# Tuning a nanobody against a YtkA-like domain

The target, a YtkA-like domain-containing protein from unclassified Gammaproteobacteria: MLKKFVVLFFISSTCASAQSIAPNLETISQHGYIIKIFSELSPITINNIHNWIINIEDSNYNPISDLTINVYGGMPVHSHGLPTNPKVTSQILPGVYKLEGIKFHMAGEWEIVMEIKKDNSTDIAKIIFDIK

The starting nanobody: QVQLQESGGGLVQAGGSLRLSCAASRSISSFDSVNWYRQPPGMQRELVATITISGDTDYADSVKGRFTISRDRARNTVYLQMNSLKPEDTGVYYCNAGELVAGTPRTEQYWGQGTQVTVSS

Co-folded model of the target and the binder:
Amino acid sequence: MLKKFVVLFFISSTCASAQSIAPNLETISQHGYIIKIFSELSPITINNIHNWIINIEDSNYNPISDLTINVYGGMPVHSHGLPTNPKVTSQILPGVYKLEGIKFHMAGEWEIVMEIKKDNSTDIAKIIFDIK
Amino acid sequence: QVQLQESGGGLVQAGGSLRLSCAASRSISSFDSVNWYRQPPGMQRELVATITISGDTDYADSVKGRFTISRDRARNTVYLQMNSLKPEDTGVYYCNAGELVAGTPRTEQYWGQGTQVTVSS
């Protein structure tokens, strides 16, 4: 009498999107929003005006739409701000914002502050990073 | 070390004006917000006015239209102009600065020692 082993085949779906683009920068806002930045320039080079994509999600990874985002920057050890006035010009997709006209004119440590507004609420996010 | 020093408090008659100053030992552009709080006699400290990094301002309902927060980056000073003062405005006024720790949701806060404002009827 042959004992048949019942082999349960779990079909592991190989994810067709196994490669995702890693963000150049990421942080968490004061209110707990997850913020990922994708730079048009990779690596970011000095004295080149370029654009960023800013992805904003809540702690459950739901995209956050209809935000007003103001971006400020400077070098923590200098009195220097950004040499340009970058602006969020559009929401490309829910929670996906295009920042146009950013430039870094010096190598070194930079700080980017994002002021994020929805209705009567203001949130803040801050990233410190180096530019070569 | 961040130090905040308030000045400009005093005794004033109802309907009068005072201008409070908050001098910072570090550039005020390095803070994400600078705030004025007050503590009325026997009460909890309450937020009065805020100025954010963008220069946007906000006020408690009880002071809207009478108080104005402003800043002078060159002097590292934040001001509170208080007009049409009422006895209810009596209290110790504190300068407060908030600084978000980069890459985190945590805010560091710095407090001044306070300046007394007394509004007589």

The site consists mostly of target strands. It takes in the stretch from Thr27 to Gly32, the region around Asn70 and Tyr72, and much of the segment from Val113 to Ile128. The nanobody meets it with its three binding loops, CDR1, CDR2 and CDR3. Numbering is sequential along each chain and follows no antibody scheme.

Nothing here is measured in an experiment: all structures and binding effects are computational predictions. Each candidate makes one or more changes to the binder and is compared with the best design so far.

## CDR2 and CDR3 on the target's strands

What happens when Ile53 to Leu and Thr57 to Asp, in CDR2, are combined with Pro105 to Arg in CDR3? The candidate comes out ahead in the prediction, and all three changes are kept. Leu53 rests against target Tyr72 and Val113 as isoleucine does, and neither residue at 57 makes steady contact. Arg105 keeps proline's contacts with target Ile28 and Gln30, reaches Gly32, and hydrogen-bonds to the backbone of Gln30 and His31. Its long side chain carries donors that proline lacks, making it a plausible contributor, though it is not tested alone.

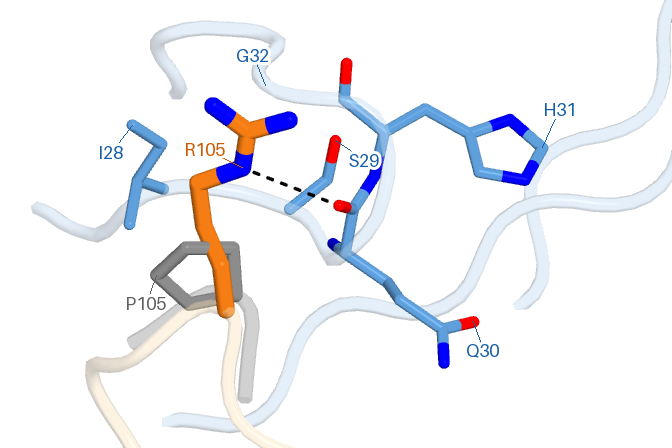
Pro105 to Arg beside target Ile28 through Gly32, with the old side chain gray, the new one orange and the target's residues blue. In every panel, a dashed line is a polar contact in that particular model; the text follows the consensus of the predictions, so the two can differ.

How does Ser54 to Asn in CDR2 fare together with Glu99 to Gln and Thr104 to Leu in CDR3? The calculation strongly disfavors it and finds no reliable binding arrangement. Ser54 hydrogen-bonds to target Glu115 and Lys117, whereas Glu99 only grazes target Lys126 and Thr104 brushes Thr27 and Ile28. The larger asparagine may not fit serine's place, but any of the three could be responsible.

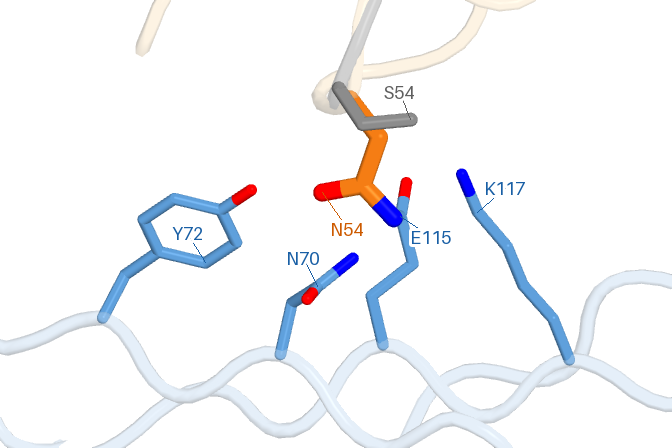
Ser54 to Asn, laid onto the earlier pose, near target Asn70, Tyr72, Glu115 and Lys117.

## CDR1 and the surrounding loops

Does Ser33 to Leu, in CDR1, make a difference? The prediction is about level, and the change is not kept. Serine has no steady partner, while leucine meets the hydrophobic side chain of target Ile124. Binder Leu53 also gains a backbone hydrogen bond to target Glu115, and binder Asp56 settles against Lys117. Additional contacts do not necessarily improve a design.

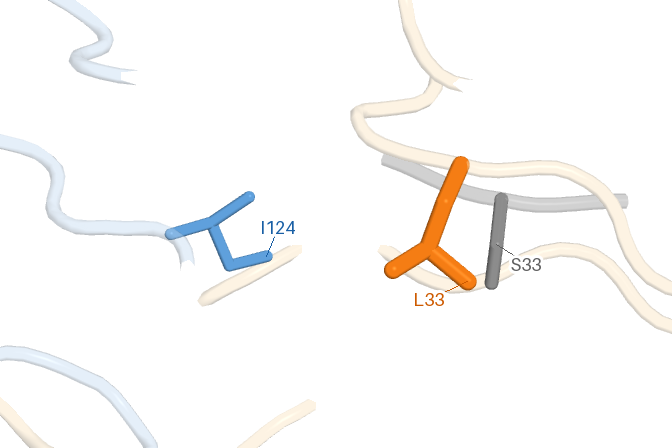
Ser33 to Leu next to target Ile124.

What about reversing a charge in CDR3, with Glu108 to Lys? This candidate roughly ties in the calculation, so Glu108 stays. Neither side chain steadily touches the target, which probably explains the indifference. The backbone bond from binder Leu53 to target Glu115 appears here too, again without a gain.

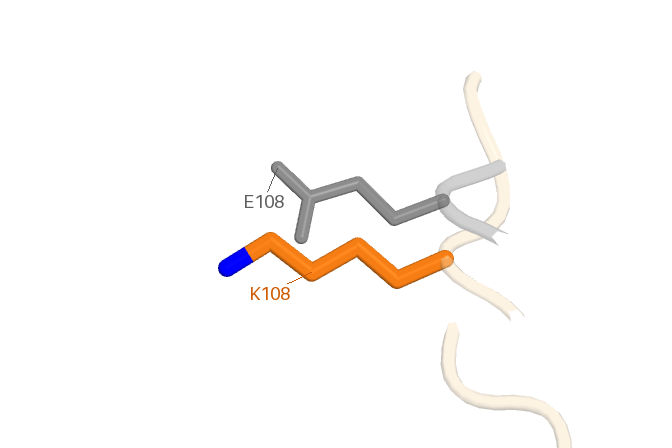
Glu108 to Lys, with no target residue close enough to be drawn.

Suppose Leu53 to Ile in CDR2 comes with Leu100 to Ala, Arg105 to Pro and Glu108 to Tyr in CDR3: what follows? The candidate falls far behind in the prediction, with no dependable pose. Positions 53 and 105 return to their starting residues, removing arginine's hydrogen-bond donors. Alanine also lacks most of the side chain that Leu100 lays against target Gln30, Ile124, Ala125 and Lys126. These losses may add up, while position 108 has no steady contact to lose.

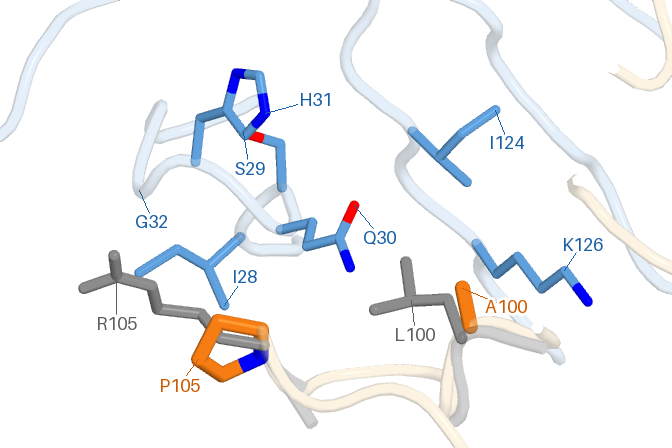
Arg105 to Pro and Leu100 to Ala, laid onto the earlier pose, with target Ile28 through Gly32, Ile124 and Lys126.

How does the single CDR1 change Asp32 to Tyr turn out? It is heavily disfavored by the calculation, which can no longer place the binder with confidence. Asp32 lies against target Ile124 and forms a salt bridge, a pairing of opposite charges, with Lys126. Tyrosine removes the charge and adds a bulky ring, and either could explain the result.

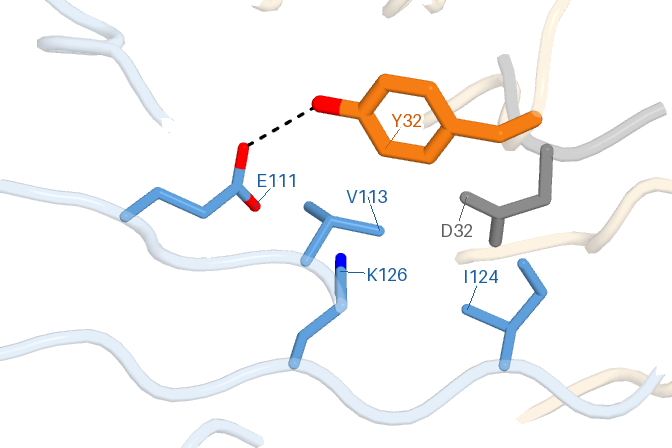
Asp32 to Tyr among target Glu111, Val113, Ile124 and Lys126.

What comes of Ser29 to Arg, Ser33 to Leu and Val34 to Met in CDR1, plus Asp56 to Tyr in CDR2? The calculation favors this candidate, which becomes the best design so far. Binder positions 29 and 34 make no steady contact before or after, and Leu33 again meets target Ile124. Tyr56 trades a salt bridge with target Lys117 for broad contact with Asn70, Glu115 and Lys117.

Nearby, binder Thr52 closes against target Glu115, Leu53 bonds to it through the backbone, and Ser54 gains a hydrogen bond to Asn70, although binder Leu100 loses touch with Gln30. The tyrosine may help by covering more surface and removing a negative charge near Glu115, but its share is not isolated.

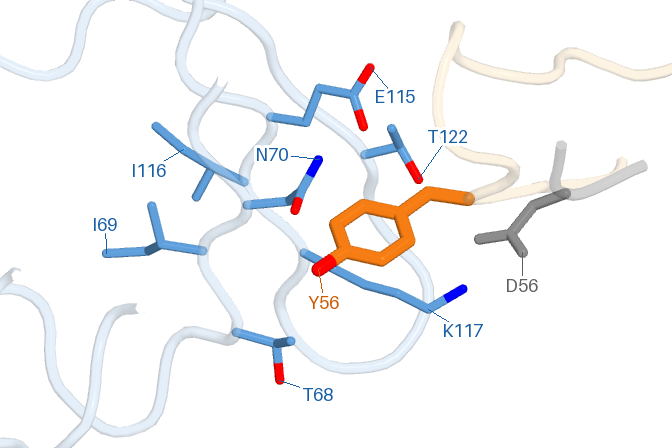
Asp56 to Tyr beside target Asn70, Glu115, Lys117 and their neighbors.

## Around target Glu115 and Lys126

What does Thr52 to Trp do in CDR2? It lands far behind in the prediction, and no convincing complex emerges. Threonine both touches target Glu115 and hydrogen-bonds to it. Tryptophan is probably too large for this spot, and it has no hydroxyl to make the same bond.

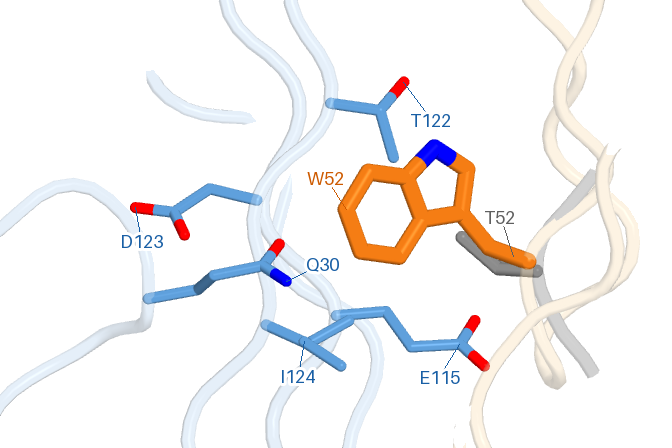
Thr52 to Trp, laid onto the earlier pose, near target Gln30, Glu115 and Thr122 through Ile124.

Where do Leu53 to Ile and Asp58 to Asn in CDR2, with Arg105 to Pro in CDR3, leave the design? The calculation disfavors it by a wide margin and leaves its placement uncertain. Asp58 only skims target Asn120, Ser121 and Thr122. Leu53 lies against target Tyr72 and bonds through the backbone to Glu115, while Arg105 bonds to the backbone of Gln30 and His31. A second setback with the same two reversions suggests that at least one matters, without showing which.

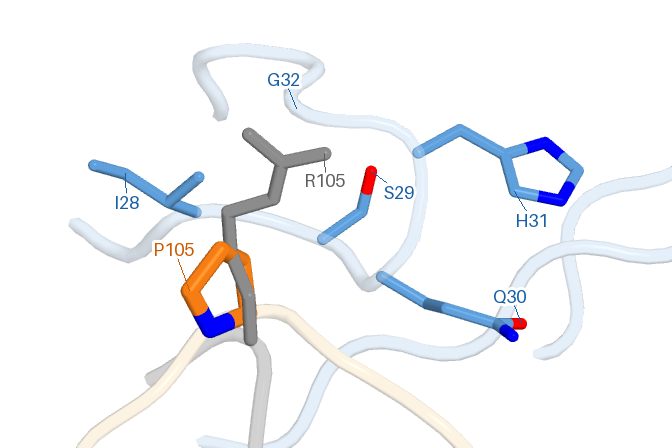
Arg105 to Pro alongside target Ile28 through Gly32.

What is the effect of Leu53 to Tyr and Asp57 to Tyr in CDR2, with Leu100 to Tyr and Ala102 to Trp in CDR3? The candidate comes out far behind, lacking a credible predicted pose. Leu53 sits by target Tyr72, and Asp57 has a backbone bond to Lys117. Leu100 fits against target Ile124 through Lys126, and Ala102 against Lys126 and Ile128. Four new aromatic side chains may crowd surfaces that already meet closely.

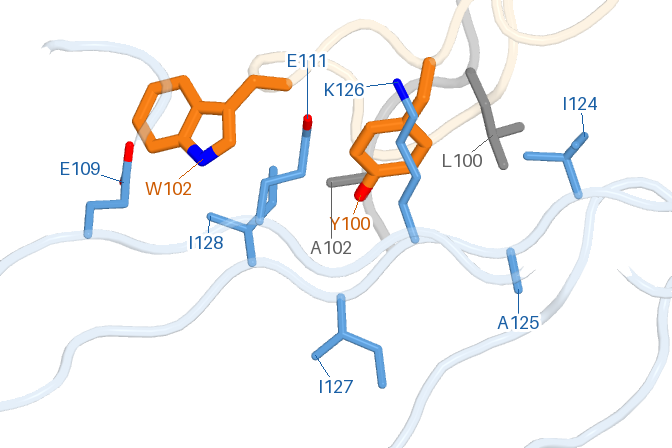
Leu100 to Tyr and Ala102 to Trp by target Glu109, Glu111 and Ile124 through Ile128.

And if Ser54 to Pro, Tyr56 to Thr and Asp58 to Glu in CDR2 accompany Leu100 to Arg in CDR3? This set is strongly disfavored by the calculation, with no settled binding mode. Proline cannot supply Ser54's side-chain bonds to target Asn70 and Glu115, and threonine covers less than Tyr56. Arg100 would bring a positive charge beside target Ile124 and Lys126. Asp58 has only slight contact to lose, but the blame cannot be divided.

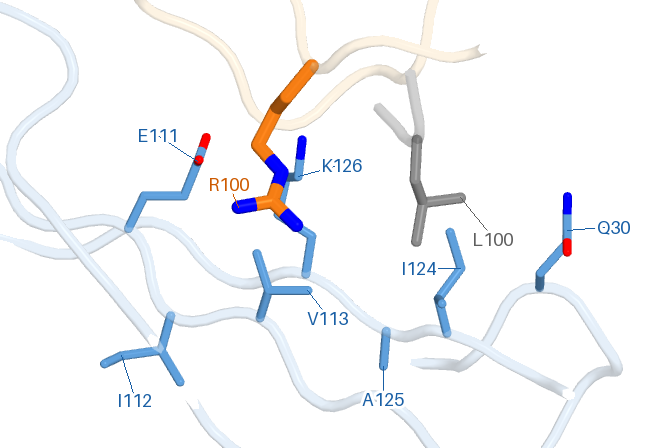
Leu100 to Arg, laid onto the earlier pose, near target Gln30, Val113 and Ile124 through Lys126.

How do three CDR3 changes, Ala102 to Asn, Gly103 to Asn and Arg105 to Thr, compare? They put the candidate far behind in the prediction, and its docking becomes unreliable. Ala102 nestles against target Lys126 and Ile128, and Gly103 bonds to Lys126 backbone to backbone. Larger polar residues could disturb that close approach, while threonine is probably too short to reproduce arginine's bonds.

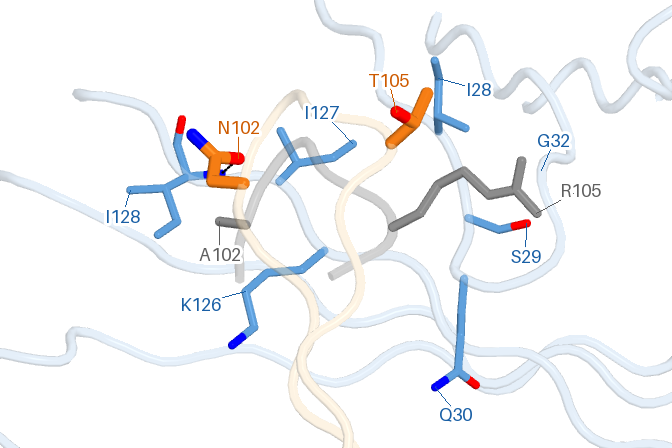
Arg105 to Thr and Ala102 to Asn, with target Ile28 through Gln30, Gly32 and Lys126 through Ile128.

What about Ser54 to Leu on its own in CDR2? The candidate comes out behind, though it still has a predicted pose. Leucine contacts target Asn70, Tyr72 and Glu115 and retains the backbone bond to Glu115, but serine's side-chain bonds to Asn70 and Glu115 disappear. Binder Tyr56 switches from resting on Asn70 to hydrogen-bonding with it, and binder Asp32 gains a bond to Tyr72. These do not compensate, which suggests that a small hydroxyl suits this polar spot better than hydrophobic bulk.

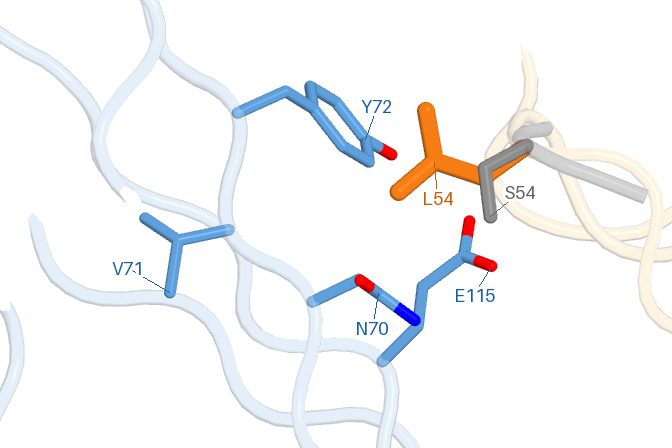
Ser54 to Leu next to target Asn70, Val71, Tyr72 and Glu115.

## Across the three loops

What results from one change per loop, Leu33 to Ser, Leu53 to Ile and Leu100 to Ala? The calculation heavily disfavors the combination and yields no trustworthy complex. Both Leu33 and Leu100 cover target Ile124, so shrinking them together may strip a shared hydrophobic patch. Isoleucine also alters the shape presented to target Tyr72, so the causes remain mixed.

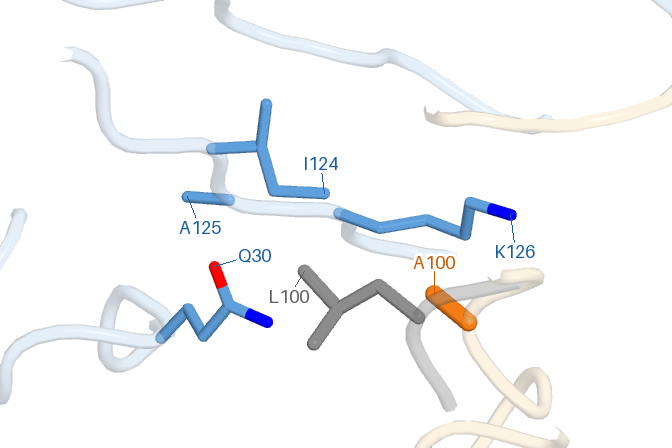
Leu100 to Ala, laid onto the earlier pose, beside target Gln30, Ile124, Ala125 and Lys126.

How does Glu99 to Asn, in CDR3, perform? It is favored by the calculation and is carried forward. Glu99 has no steady contact at this stage, and Asn99 merely brushes target Lys126. Over in CDR2, binder Asp57 gains a backbone hydrogen bond to target Thr122. The effect may be indirect, since the local contacts do not explain it.

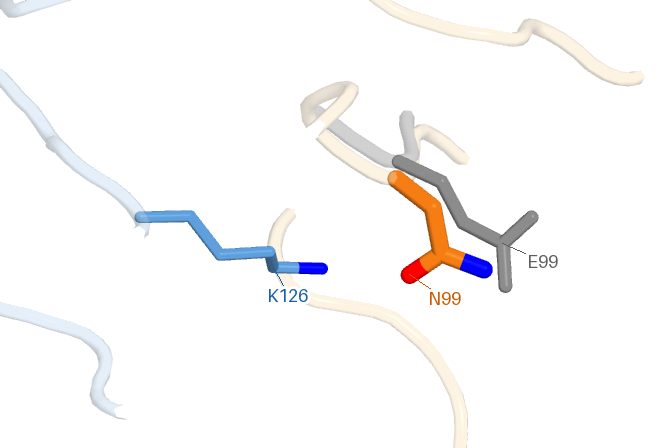
Glu99 to Asn near target Lys126.

What if Leu33 to Phe in CDR1, Tyr56 to His and Asp58 to Pro in CDR2, and Arg105 to Gln in CDR3 are made together? The candidate comes out behind in the prediction, and its pose shifts. Phe33 only grazes target Ile124, and His56 keeps just a light touch on Lys117. Pro58 meets target Asn120, giving up aspartate's contact with Ser121 and its bond to the Thr122 backbone. Gln105 keeps the bond to target Gln30 but not the one to His31. Binder Thr52, Ser54 and Asp57 also lose contacts, suggesting a general loosening.

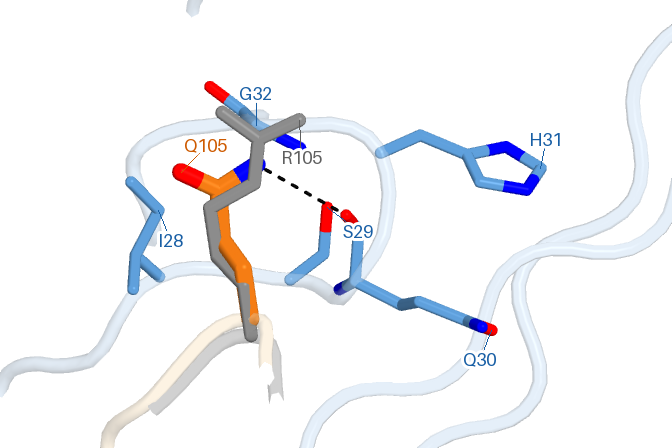
Arg105 to Gln against target Ile28 through Gly32.

What happens with Leu53 to Arg, Ser54 to Pro and Tyr56 to Glu in CDR2, alongside Arg105 to Met in CDR3? The calculation disfavors them sharply and cannot settle on a pose. Arg53 puts a charge where leucine meets target Tyr72, Pro54 removes serine's hydroxyl, and Glu56 would sit near the like-charged target Glu115. Methionine is long but lacks arginine's side-chain donors. Any of these could contribute.

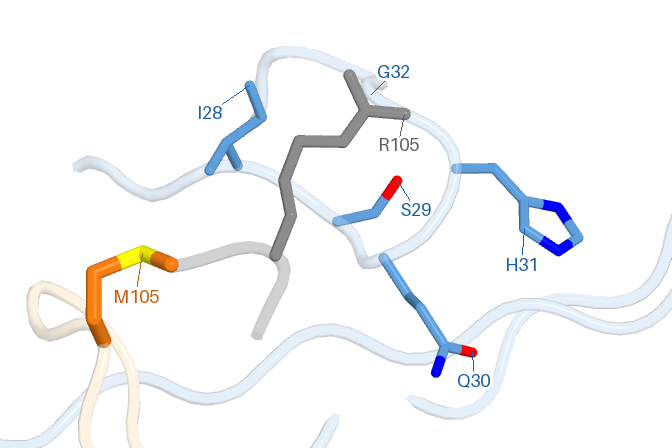
Arg105 to Met, laid onto the earlier pose, by target Ile28 through Gly32.

## What the target asks of a binder

The best design overall carries Ser29 to Arg, Ser33 to Leu, Val34 to Met, Ile53 to Leu, Asp56 to Tyr, Thr57 to Asp, Glu99 to Asn and Pro105 to Arg. It comes out far ahead of the start in the prediction, with a confidently modelled interface.

Its sequence: QVQLQESGGGLVQAGGSLRLSCAASRSIRSFDLMNWYRQPPGMQRELVATITLSGYDDYADSVKGRFTISRDRARNTVYLQMNSLKPEDTGVYYCNAGNLVAGTRRTEQYWGQGTQVTVSS

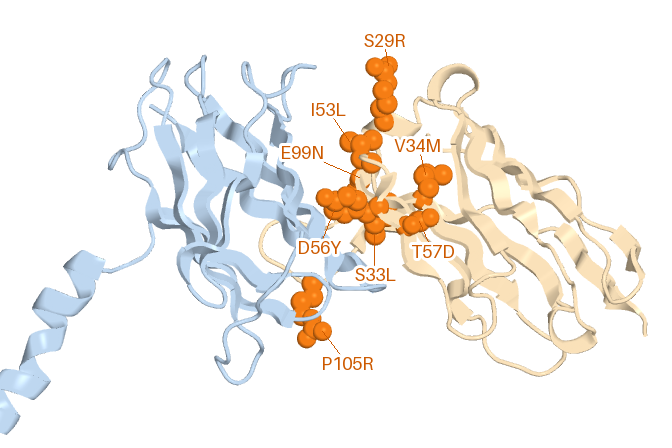
The whole final complex, with the target pale blue, the binder pale orange and the side chains that differ from the start as orange spheres.

Around target Asn70 and Glu115, the predictions favor small hydroxyl-bearing residues, binder Thr52 and Ser54. The best design flanks them with Leu53 against target Tyr72 and the ring of Tyr56 across Asn70, Glu115 and Lys117. Binder Asp57 and Asp58 extend the interface to target Ser121 and Thr122.

Along target Ile124 through Ile128, they favor a negative charge at binder position 32 to pair with Lys126, a medium hydrophobic side chain at 100, and small residues at 102 and 103. Leu33 adds contact here but is neutral alone, and Asn is preferred to Glu at 99 for unclear reasons. Near target Gln30 and His31, a long hydrogen-bond donor such as binder Arg105 appears to suit the backbone, with binder Thr107 also bonding to Gln30.

The clearest warnings come from single changes: the predictions disfavor Tyr at binder position 32, Trp at 52 and Leu at 54. The evidence at 53, 56, 100, 102, 103 and 105 comes only from combined changes, but it argues against crowding the close contacts, shrinking Leu100 or Tyr56, and giving up the donors of Arg105.